The starting design is a 63-residue minibinder that lays a short strand and two of its helices against the target, an ATP-dependent zinc protease from Pseudomonadota (the sequence may cover just one domain). Every structure and binding outcome here is a computed prediction, not a laboratory measurement.

Starting design: DETEEDYEDSINTKAALNFVQRKLKKGIPVTEKLLIKEFKKKFSKKQLKKMIKFMLELAASQQ

Target: MEKKRKRAAGWREWVSLPSIGVGSIKAKLDTGARTSALHAFNIETYWSNGELWARFFVHPYQENDAKEIACDARIEDIRIVSNPGGRRQRRLVIRTDIRLGDETWLIDLSLTDRDEMGFRLLIGRTAMHGNLIVDPDHSYLLGKRKRKKKKKKKKHKLKERKKAKKAKKIKMSKWSRKPTGFARLIT

A model of the two together, with the target as the first chain:
């Protein structure tokens, strides 16, 4: 039936998000979620060349909150949600590469500031489609924890740092109109 | 964590975001009338109002 078989992943895996500079992060494969989600801090938006971008921080290791990665990505979609308090919340969606084992592919990844997930990254059904099946009996079948830097990050480093610095300077003041679901301090 | 479960009244705005970005790149003002004309058939009345308010706010933030 299928000419290329899907890979069997454990219910949790170590992956990377190369295009936003996250070299190693633990993910839960969550068949209950349609769209993948990343726990991000200090999520803000800014305009660059007529396109809307997000800046945010990722804490990839749950046992070490001091490790922090500054990230930028173009916003692929925004979802507007009305919560019970009547205030509007905005959930930003980016499109970025995920690497698990030897394979890399594009996914949609929503950014969330909720800290109750138990995992920084959830891999949803749209990311699994055509790529993965989940073996609930195993962990880390395809991905290993990594911490080292590679030379290849160097050619994108200046670009990412300039955007991060610009985003930092445009903290709340540019988007200071209320309500602001885009910018908040999260530690 | 299920996105649909947490945000049952959510609005996917991808097409509207792309439209706004294209208009702003061309220097075309984004107005309520423009958004209604383009999107009234693609959203419920309630969703349309929320989307328009948000997109006008977003477009104003570019300045």
């Amino acid at each position: 039936m299928e000419k290329k078989r899907k890979r069997a992943a454990g219910w949790r895996e170590w992956v990377s998000l190369p295009s936003i500079g996250v070299g190693s992060i633990k993910a839960k494969l969550d068949t209950g979620a349609r769209t993948s989600a990343l726990h991000a801090f200090n999520i803000e938006t800014y305009w660059s060349n007529g396109e809307l971008w997000a800046r945010f921080f990722v804490h990839p290791y749950q046992e070490n909150d001091a490790k922090e990665i500054a990230c930028d990505a173009r916003i692929e979609d925004i979802r507007i949600v009305s919560n019970p308090g009547g205030r509007r919340q905005r959930r930003l969606v980016i499109r970025t590469d995920i690497r698990l084992g030897d394979e890399t592919w594009l996914i949609d990844l929503s950014l969330t500031d909720r800290d109750e997930m138990g995992f920084r990254l959830l891999i949803g059904r749209t990311a699994m489609h055509g790529n993965l099946i989940v073996d609930p009996d195993h962990s880390y079948l395809l991905g290993k924890r990594k911490r080292k830097k590679k030379k290849k990050k160097k050619k994108h480093k200046l670009k990412e740092r300039k955007k991060a610095k610009k985003a930092k300077k445009i903290k709340m003041s540019k988007w200071s109109r209320k309500p602001t679901g885009f910018a908040r301090l999260i530690t | 964590d299920e996105t649909e479960e947490d945000y049952e009244d959510s609005i996917n705005t991808k097409a509207a975001l792309n439209f706004v970005q294209r208009k702003l790149k061309k220097g075309i003002p984004v107005t309520e009338k423009l958004l209604i004309k383009e999107f009234k058939k693609k959203f419920s009345k309630k969703q349309l109002k929320k989307m328009i308010k948000f997109m006008l706010e977003l477009a104003a933030s570019q300045q």

Target residues are always marked as such, and all others belong to the binder. I11 and T13 form backbone hydrogen bonds with target strand residues I80 and I78, respectively. In helix 1, K14 makes a salt bridge with target E76 and K25 makes one with target E51, while Q21 and L24 lie against target W47. In helix 3, F54 covers target I78 and I80, E57 pairs with target R90, L58 rests on target W47 and L52, and S61 hydrogen-bonds to target W47. Each mutant is made from the working design, the best so far, and compared with it.

Q: Are E2Q and Q62Y together deleterious to predicted binding?

A: No, they are predicted to be advantageous. E2, in the opening loop, only grazes the target, whereas Q2 hydrogen-bonds to target R34. At the other end, the larger Y62 keeps the contact with target W47 and also reaches target G50. The binder shifts, bringing L17 against target D77 and taking Y7 off target V81 and R91. Either mutation could be responsible, and both enter the working design.

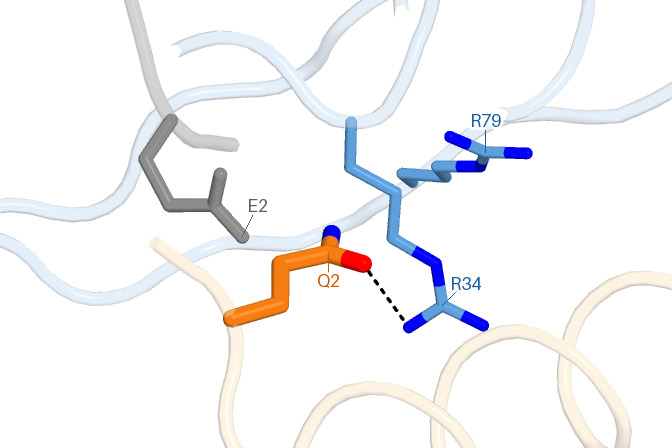
E2Q near target R34 and R79, with the old binder laid onto the new pose, the old side chain gray, the new one orange and target residues blue. Here and below, any dashes link polar atoms that lie close in one sampled model; only those that persist from model to model count as bonds in the text.

Q: What's the verdict on L24Q with S61H?

A: Unfavorable, with much weaker predicted binding. Q24 still lies against target W47, but H61 has no stable contact, giving up serine's hydrogen bond to that tryptophan and its contact with target T180. The L58 side chain also leaves target W47 and F182. Histidine may be too bulky here, or glutamine too polar at 24. Neither is kept.

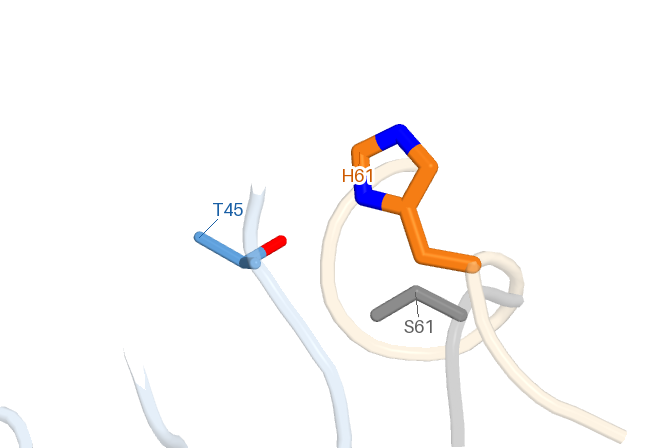
S61H and target T45, with the old binder laid onto the new pose.

Q: Evaluate L24I with K50R: better binder, worse binder, or equivalent?

A: About equivalent in the prediction. I24 meets target W47 as leucine does, suggesting that either aliphatic side chain can serve. In helix 3, R50 trades lysine's hydrogen bond to target S82 for contact with target R88, where repulsion between positive charges may offset the packing. The working design stays as it is.

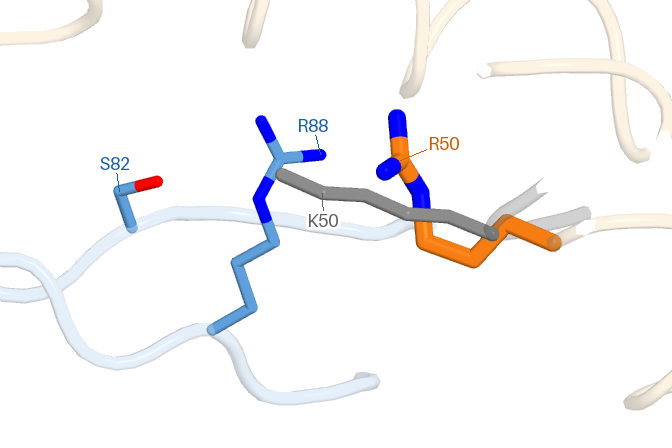
K50R with target S82 and R88.

Q: What happens to binding if we go with S61D?

A: It is predicted to get weaker. Near the end of helix 3, D61 only brushes target W47, losing serine's hydrogen bond and its contact with target T180. The binder shifts, and L58 leaves target F182. In this setting a small neutral hydroxyl seems to suit the tryptophan's edge better than a charged carboxylate. S61 stays.

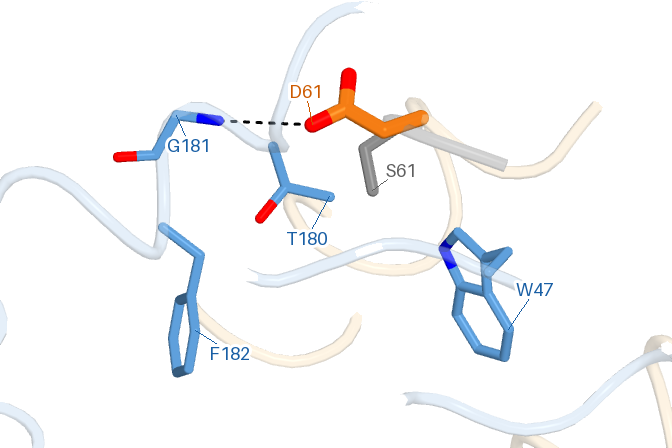
S61D with target W47, T180, G181 and F182.

Q: Is the combination of Q21L and S61A deleterious?

A: Yes, predicted binding is far weaker. L21 still touches target W47, but it loses target E51 and cannot make glutamine's hydrogen bond to the backbone of target L52. A61 likewise lacks the hydroxyl that bonds to target W47. As the binder moves, K14 loses its salt bridge. The two hydrogen bonds may help position the helices, though their effects cannot be separated here. The mutant is dropped.

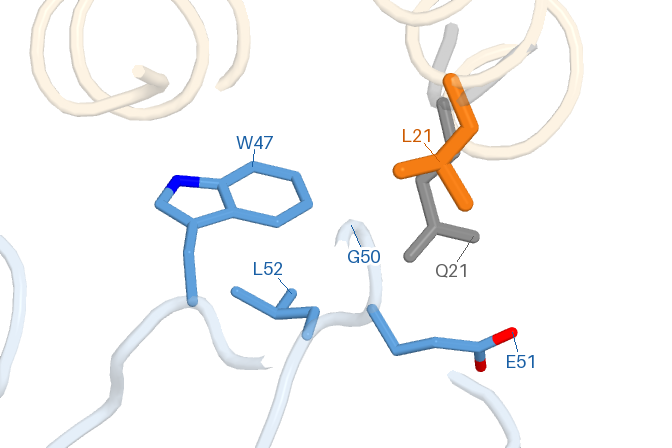
Q21L with target W47, G50, E51 and L52.

Q: What's the verdict on L24Y with F54Q?

A: Strongly unfavorable for computed binding. Y24 keeps target W47 and adds target G50. Q54 still reaches target I78 and I80 but loses the ring's contacts with target R90 and F182. A polar amide against two isoleucines is a plausible cost, although the larger residue at 24 may contribute. Neither mutation is carried forward.

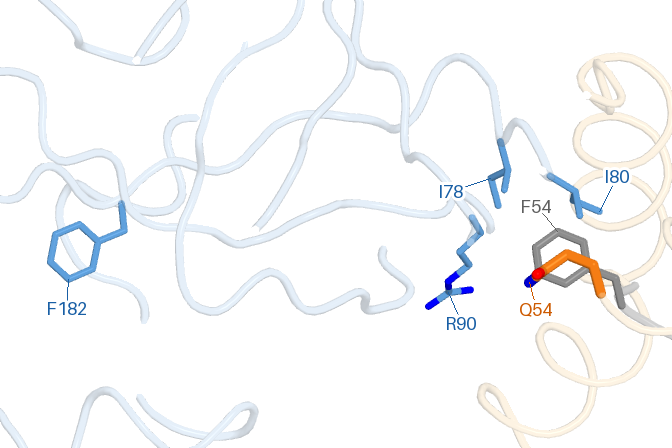
F54Q with target I78, I80, R90 and F182.

Q: Evaluate Q2R with L58M: better, worse, or equivalent?

A: Roughly equivalent in predicted binding. M58, flexible and hydrophobic, touches target W47, L52 and F182 just as leucine does. R2 gives up the hydrogen bond to target R34, while Y7 gains one to target R91 in the shifted pose. The bond at position 2 therefore looks replaceable. The working design is unchanged.

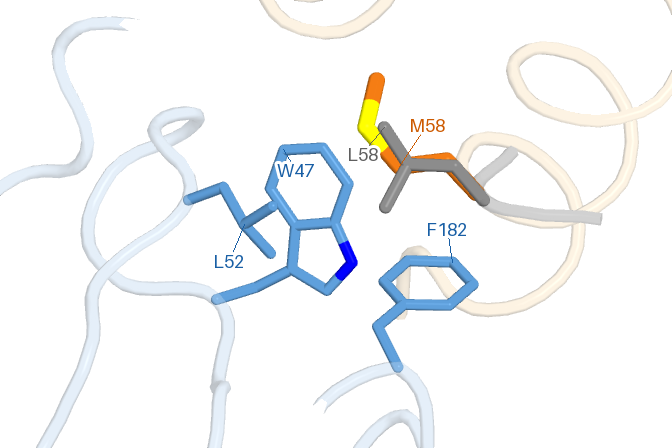
L58M with target W47, L52 and F182.

Q: What happens to binding with K14H and L17R?

A: It is predicted to become far weaker. In the working design, K14 pairs with target E76 and L17 lies against target D77. The mutant cannot be placed reliably on the target, so there are no new contacts to explain the result. Histidine, shorter and mostly uncharged, would probably sacrifice the salt bridge, and arginine might crowd this face of helix 1. Both are discarded.

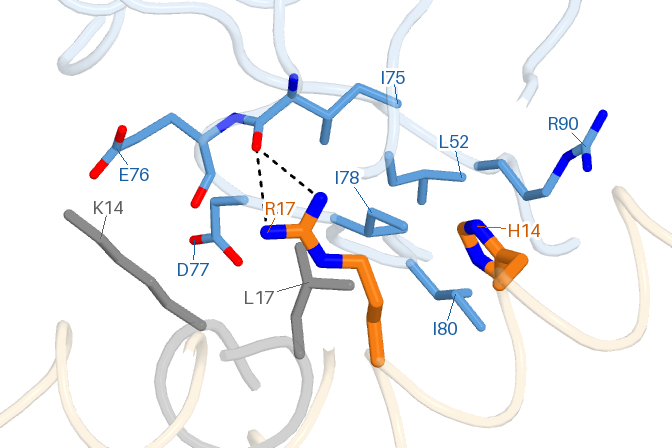
K14H and L17R with target residues including L52, E76, D77 and I78.

Q: Are K14R and L58F together deleterious?

A: Yes, binding is predicted to weaken. R14 keeps the salt bridge to target E76 and adds one to target D108, but also approaches the positive target residues R79 and R95. F58 reaches target I78 and R90, while its packing against target W47 gives way to a backbone hydrogen bond. Charge repulsion or the ring's bulk may outweigh the added contacts. K14 and L58 stay.

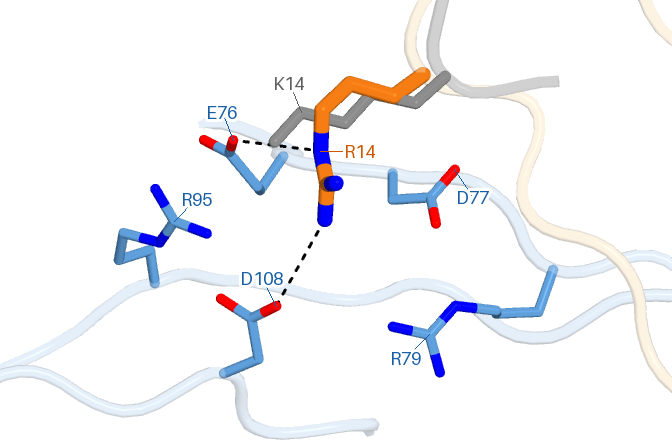
K14R with target E76, D77, R79, R95 and D108.

Q: What's the verdict on L24E with E57G?

A: Unfavorable, with a large drop in predicted binding. E24 loses hold of target W47, G57 loses glutamate's contact with target L185, and L58 comes off target W47 and F182. A charge is probably a poor substitute for leucine beside the tryptophan, and glycine may also loosen helix 3. The mutant is set aside.

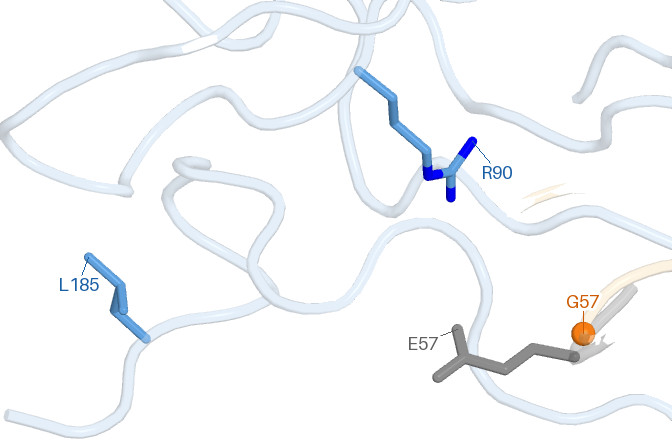
E57G with target R90 and L185.

Q: Evaluate E57V alone: better binder, worse binder, or equivalent?

A: A worse binder, as modelled. E57 reaches target L185, whereas the shorter valine finds no lasting partner, and K25 no longer packs against target E51. Valine also branches close to the backbone, which helices tend to disfavor, so both reach and helix stability may matter. E57 is retained.

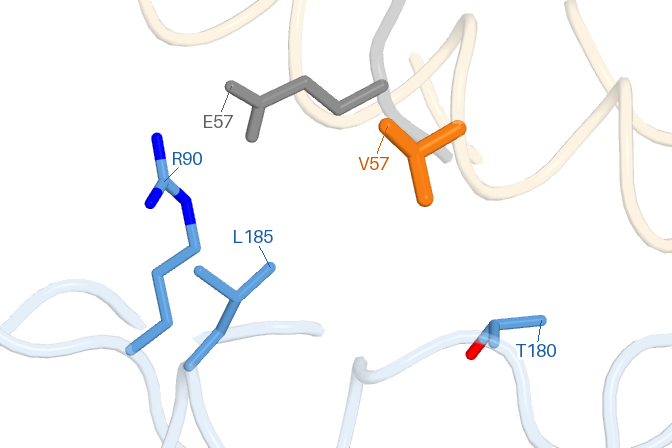
E57V with target R90, T180 and L185.

Q: What happens if we go with Q2M and L24N?

A: Predicted binding gets much weaker. M2 cannot keep the hydrogen bond to target R34, and the short, polar N24 only skims target W47. The shifted binder gains bonds from D6 to target S82 and from D9 to target R88, but K14 loses some of its grip. Since the Q2R mutant tolerates losing the same hydrogen bond, L24N is the likelier cause. Neither is kept.

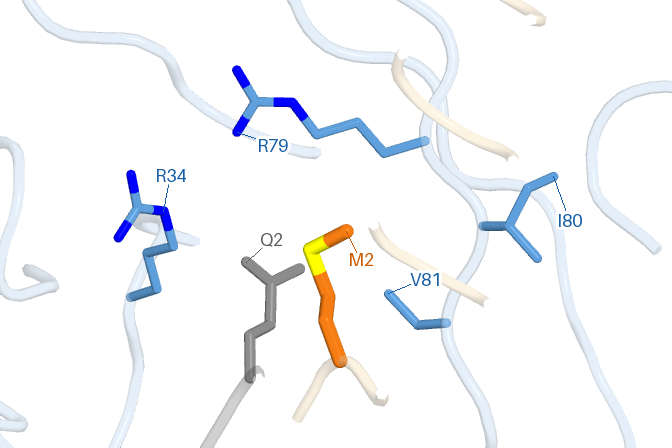
Q2M with target R34, R79, I80 and V81.

Q: Is L58K deleterious to binding of the target?

A: Yes, it is predicted to be deleterious. Leucine sits among target W47, L52 and F182. Lysine gives up that packing for a hydrogen bond to target T45 and a backbone one to target W47. These polar bonds apparently do not repay the loss of a nonpolar side chain in a hydrophobic patch. L58 stays.

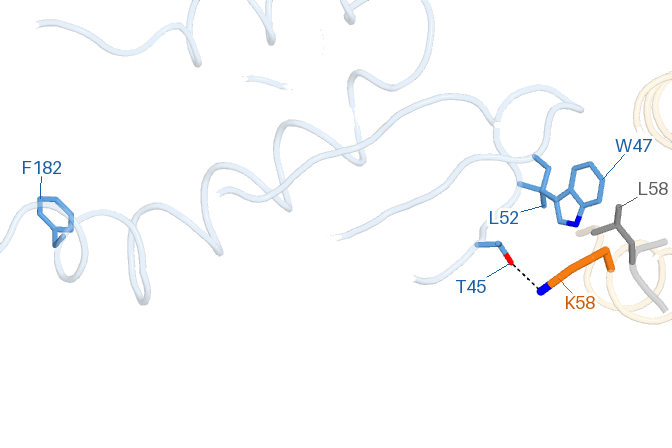
L58K with target T45, W47, L52 and F182.

Q: What's the verdict on N12D?

A: Favorable: predicted binding improves. N12, in the binder's short strand, has no stable target contact. D12 sits near target D77, another negative charge, and L58 loses target F182 as the pose shifts. The contacts do not explain the gain, but it belongs to this single mutation, and N12D joins the working design.

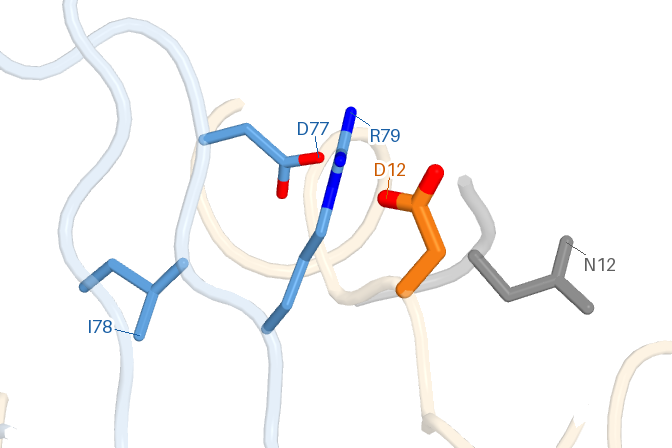
N12D near target D77, I78 and R79, with the old binder laid onto the new pose.

Q: Evaluate I11A with T13I: better, worse, or equivalent?

A: Far worse in predicted binding. A11 loses both the packing and the backbone hydrogen bond with target I80. I13 lacks the threonine hydroxyl that bonds to the backbone of target I78, and the backbone pairing there disappears too. F54 also leaves target I80. These side chains seem to hold the main chain where it can pair with the target strand. Both mutations are dropped.

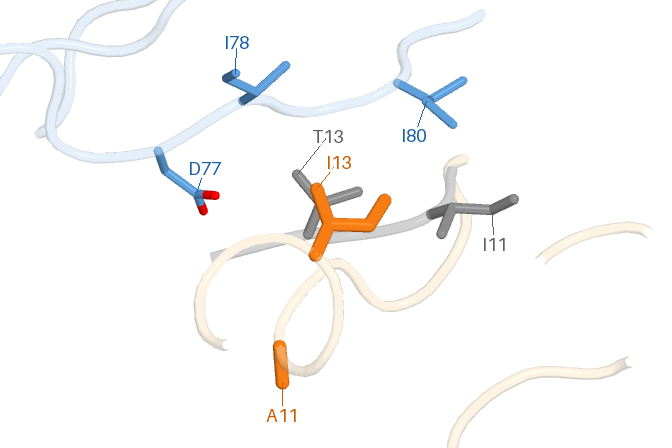
I11A and T13I with target D77, I78 and I80.

Q: What happens to binding with K50S and F54L?

A: It is predicted to improve. In the current pose K50 lies against target R88, and the small, neutral serine removes that meeting of positive charges. L54 preserves phenylalanine's contacts with target I78, I80 and R90. T13 gains a backbone hydrogen bond to target D77, although L58 leaves target W47. Less repulsion, a better hydrophobic fit, or both may account for the gain. Both mutations join the working design.

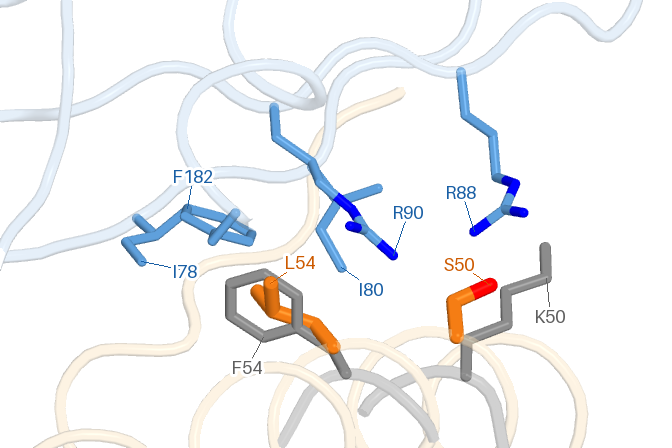
K50S and F54L with target I78, I80, R88, R90 and F182.

Q: Is D9E with T13I deleterious?

A: Yes, computed binding is weaker. The longer E9 reaches from its loop to hydrogen-bond with target S82. I13 touches target I78 but loses threonine's hydrogen bonds to target D77 and I78, and both it and L54 come off target I80. T13I strips away the backbone pairing at position 13 in both mutants carrying it, making it the likely cause, though it is not tested alone. Neither mutation is kept.

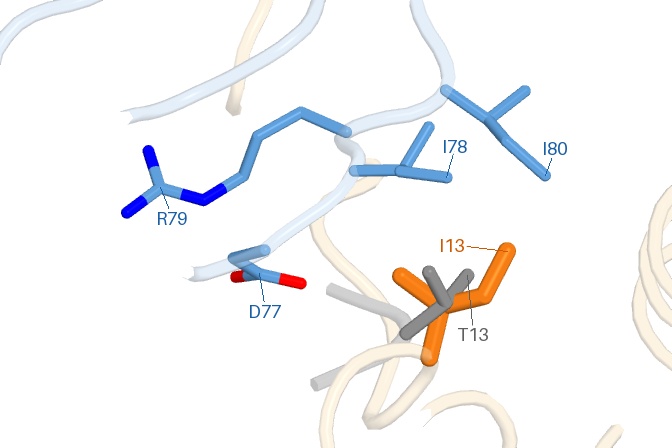
T13I with target D77, I78, R79 and I80.

Q: What's the verdict on A60K with S61D?

A: Neutral, with predicted binding about the same. Neither alanine nor lysine at 60, in helix 3, has a stable target contact. D61 again loses the hydrogen bond to target W47, while E5 settles against target R34. S61D alone weakens predicted binding in the earlier working design, so K60 may compensate, or the intervening mutations may make serine less important. The pair is not adopted.

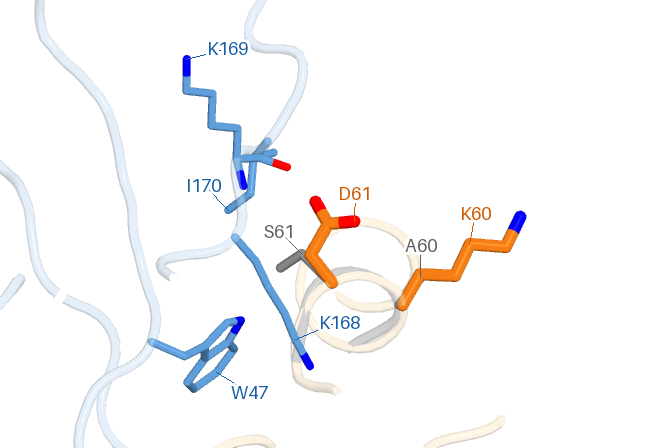
A60K and S61D with target W47, K168, K169 and I170, the old binder laid onto the new pose.

The best design overall carries E2Q, N12D, K50S, F54L and Q62Y. It is predicted to bind far better than the starting design, and its interface is modelled with confidence.

Final design: DQTEEDYEDSIDTKAALNFVQRKLKKGIPVTEKLLIKEFKKKFSKKQLKSMIKLMLELAASYQ

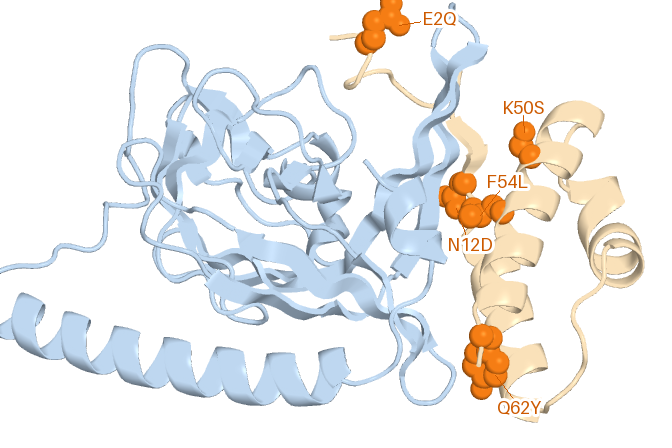
The whole final complex, with the target pale blue, the binder pale orange and side chains that differ from the start as orange spheres.

The predictions favor a binder that pairs its backbone with the target strand at I78 and I80. I11 supplies hydrophobic packing there, and T13 adds a hydroxyl that bonds to the target backbone. Aspartate is preferred to asparagine between them, for reasons the contacts leave open. The same target isoleucines appear to want a hydrophobic partner at 54, either leucine or phenylalanine.

Around target W47 and L52, the predictions favor leucine or isoleucine at 24, leucine or methionine at 58, and a hydrogen-bonding glutamine at 21. Serine is the safest choice at 61, although its importance seems to depend on context, and tyrosine at 62 extends the contact. Complementary charges complete the modelled interface: K14 with target E76, K25 with target E51, E57 with target R90 and D6 with target R125. A small neutral residue at 50 avoids a like charge beside target R88.

Many of these preferences come from paired mutations and remain inferences. With that caution, the predictions argue against short polar or charged residues at 24, glutamine at 54, lysine at 58, glycine or valine at 57, and changes at 11 and 13 that undo the backbone pairing, even when new hydrogen bonds or salt bridges appear elsewhere.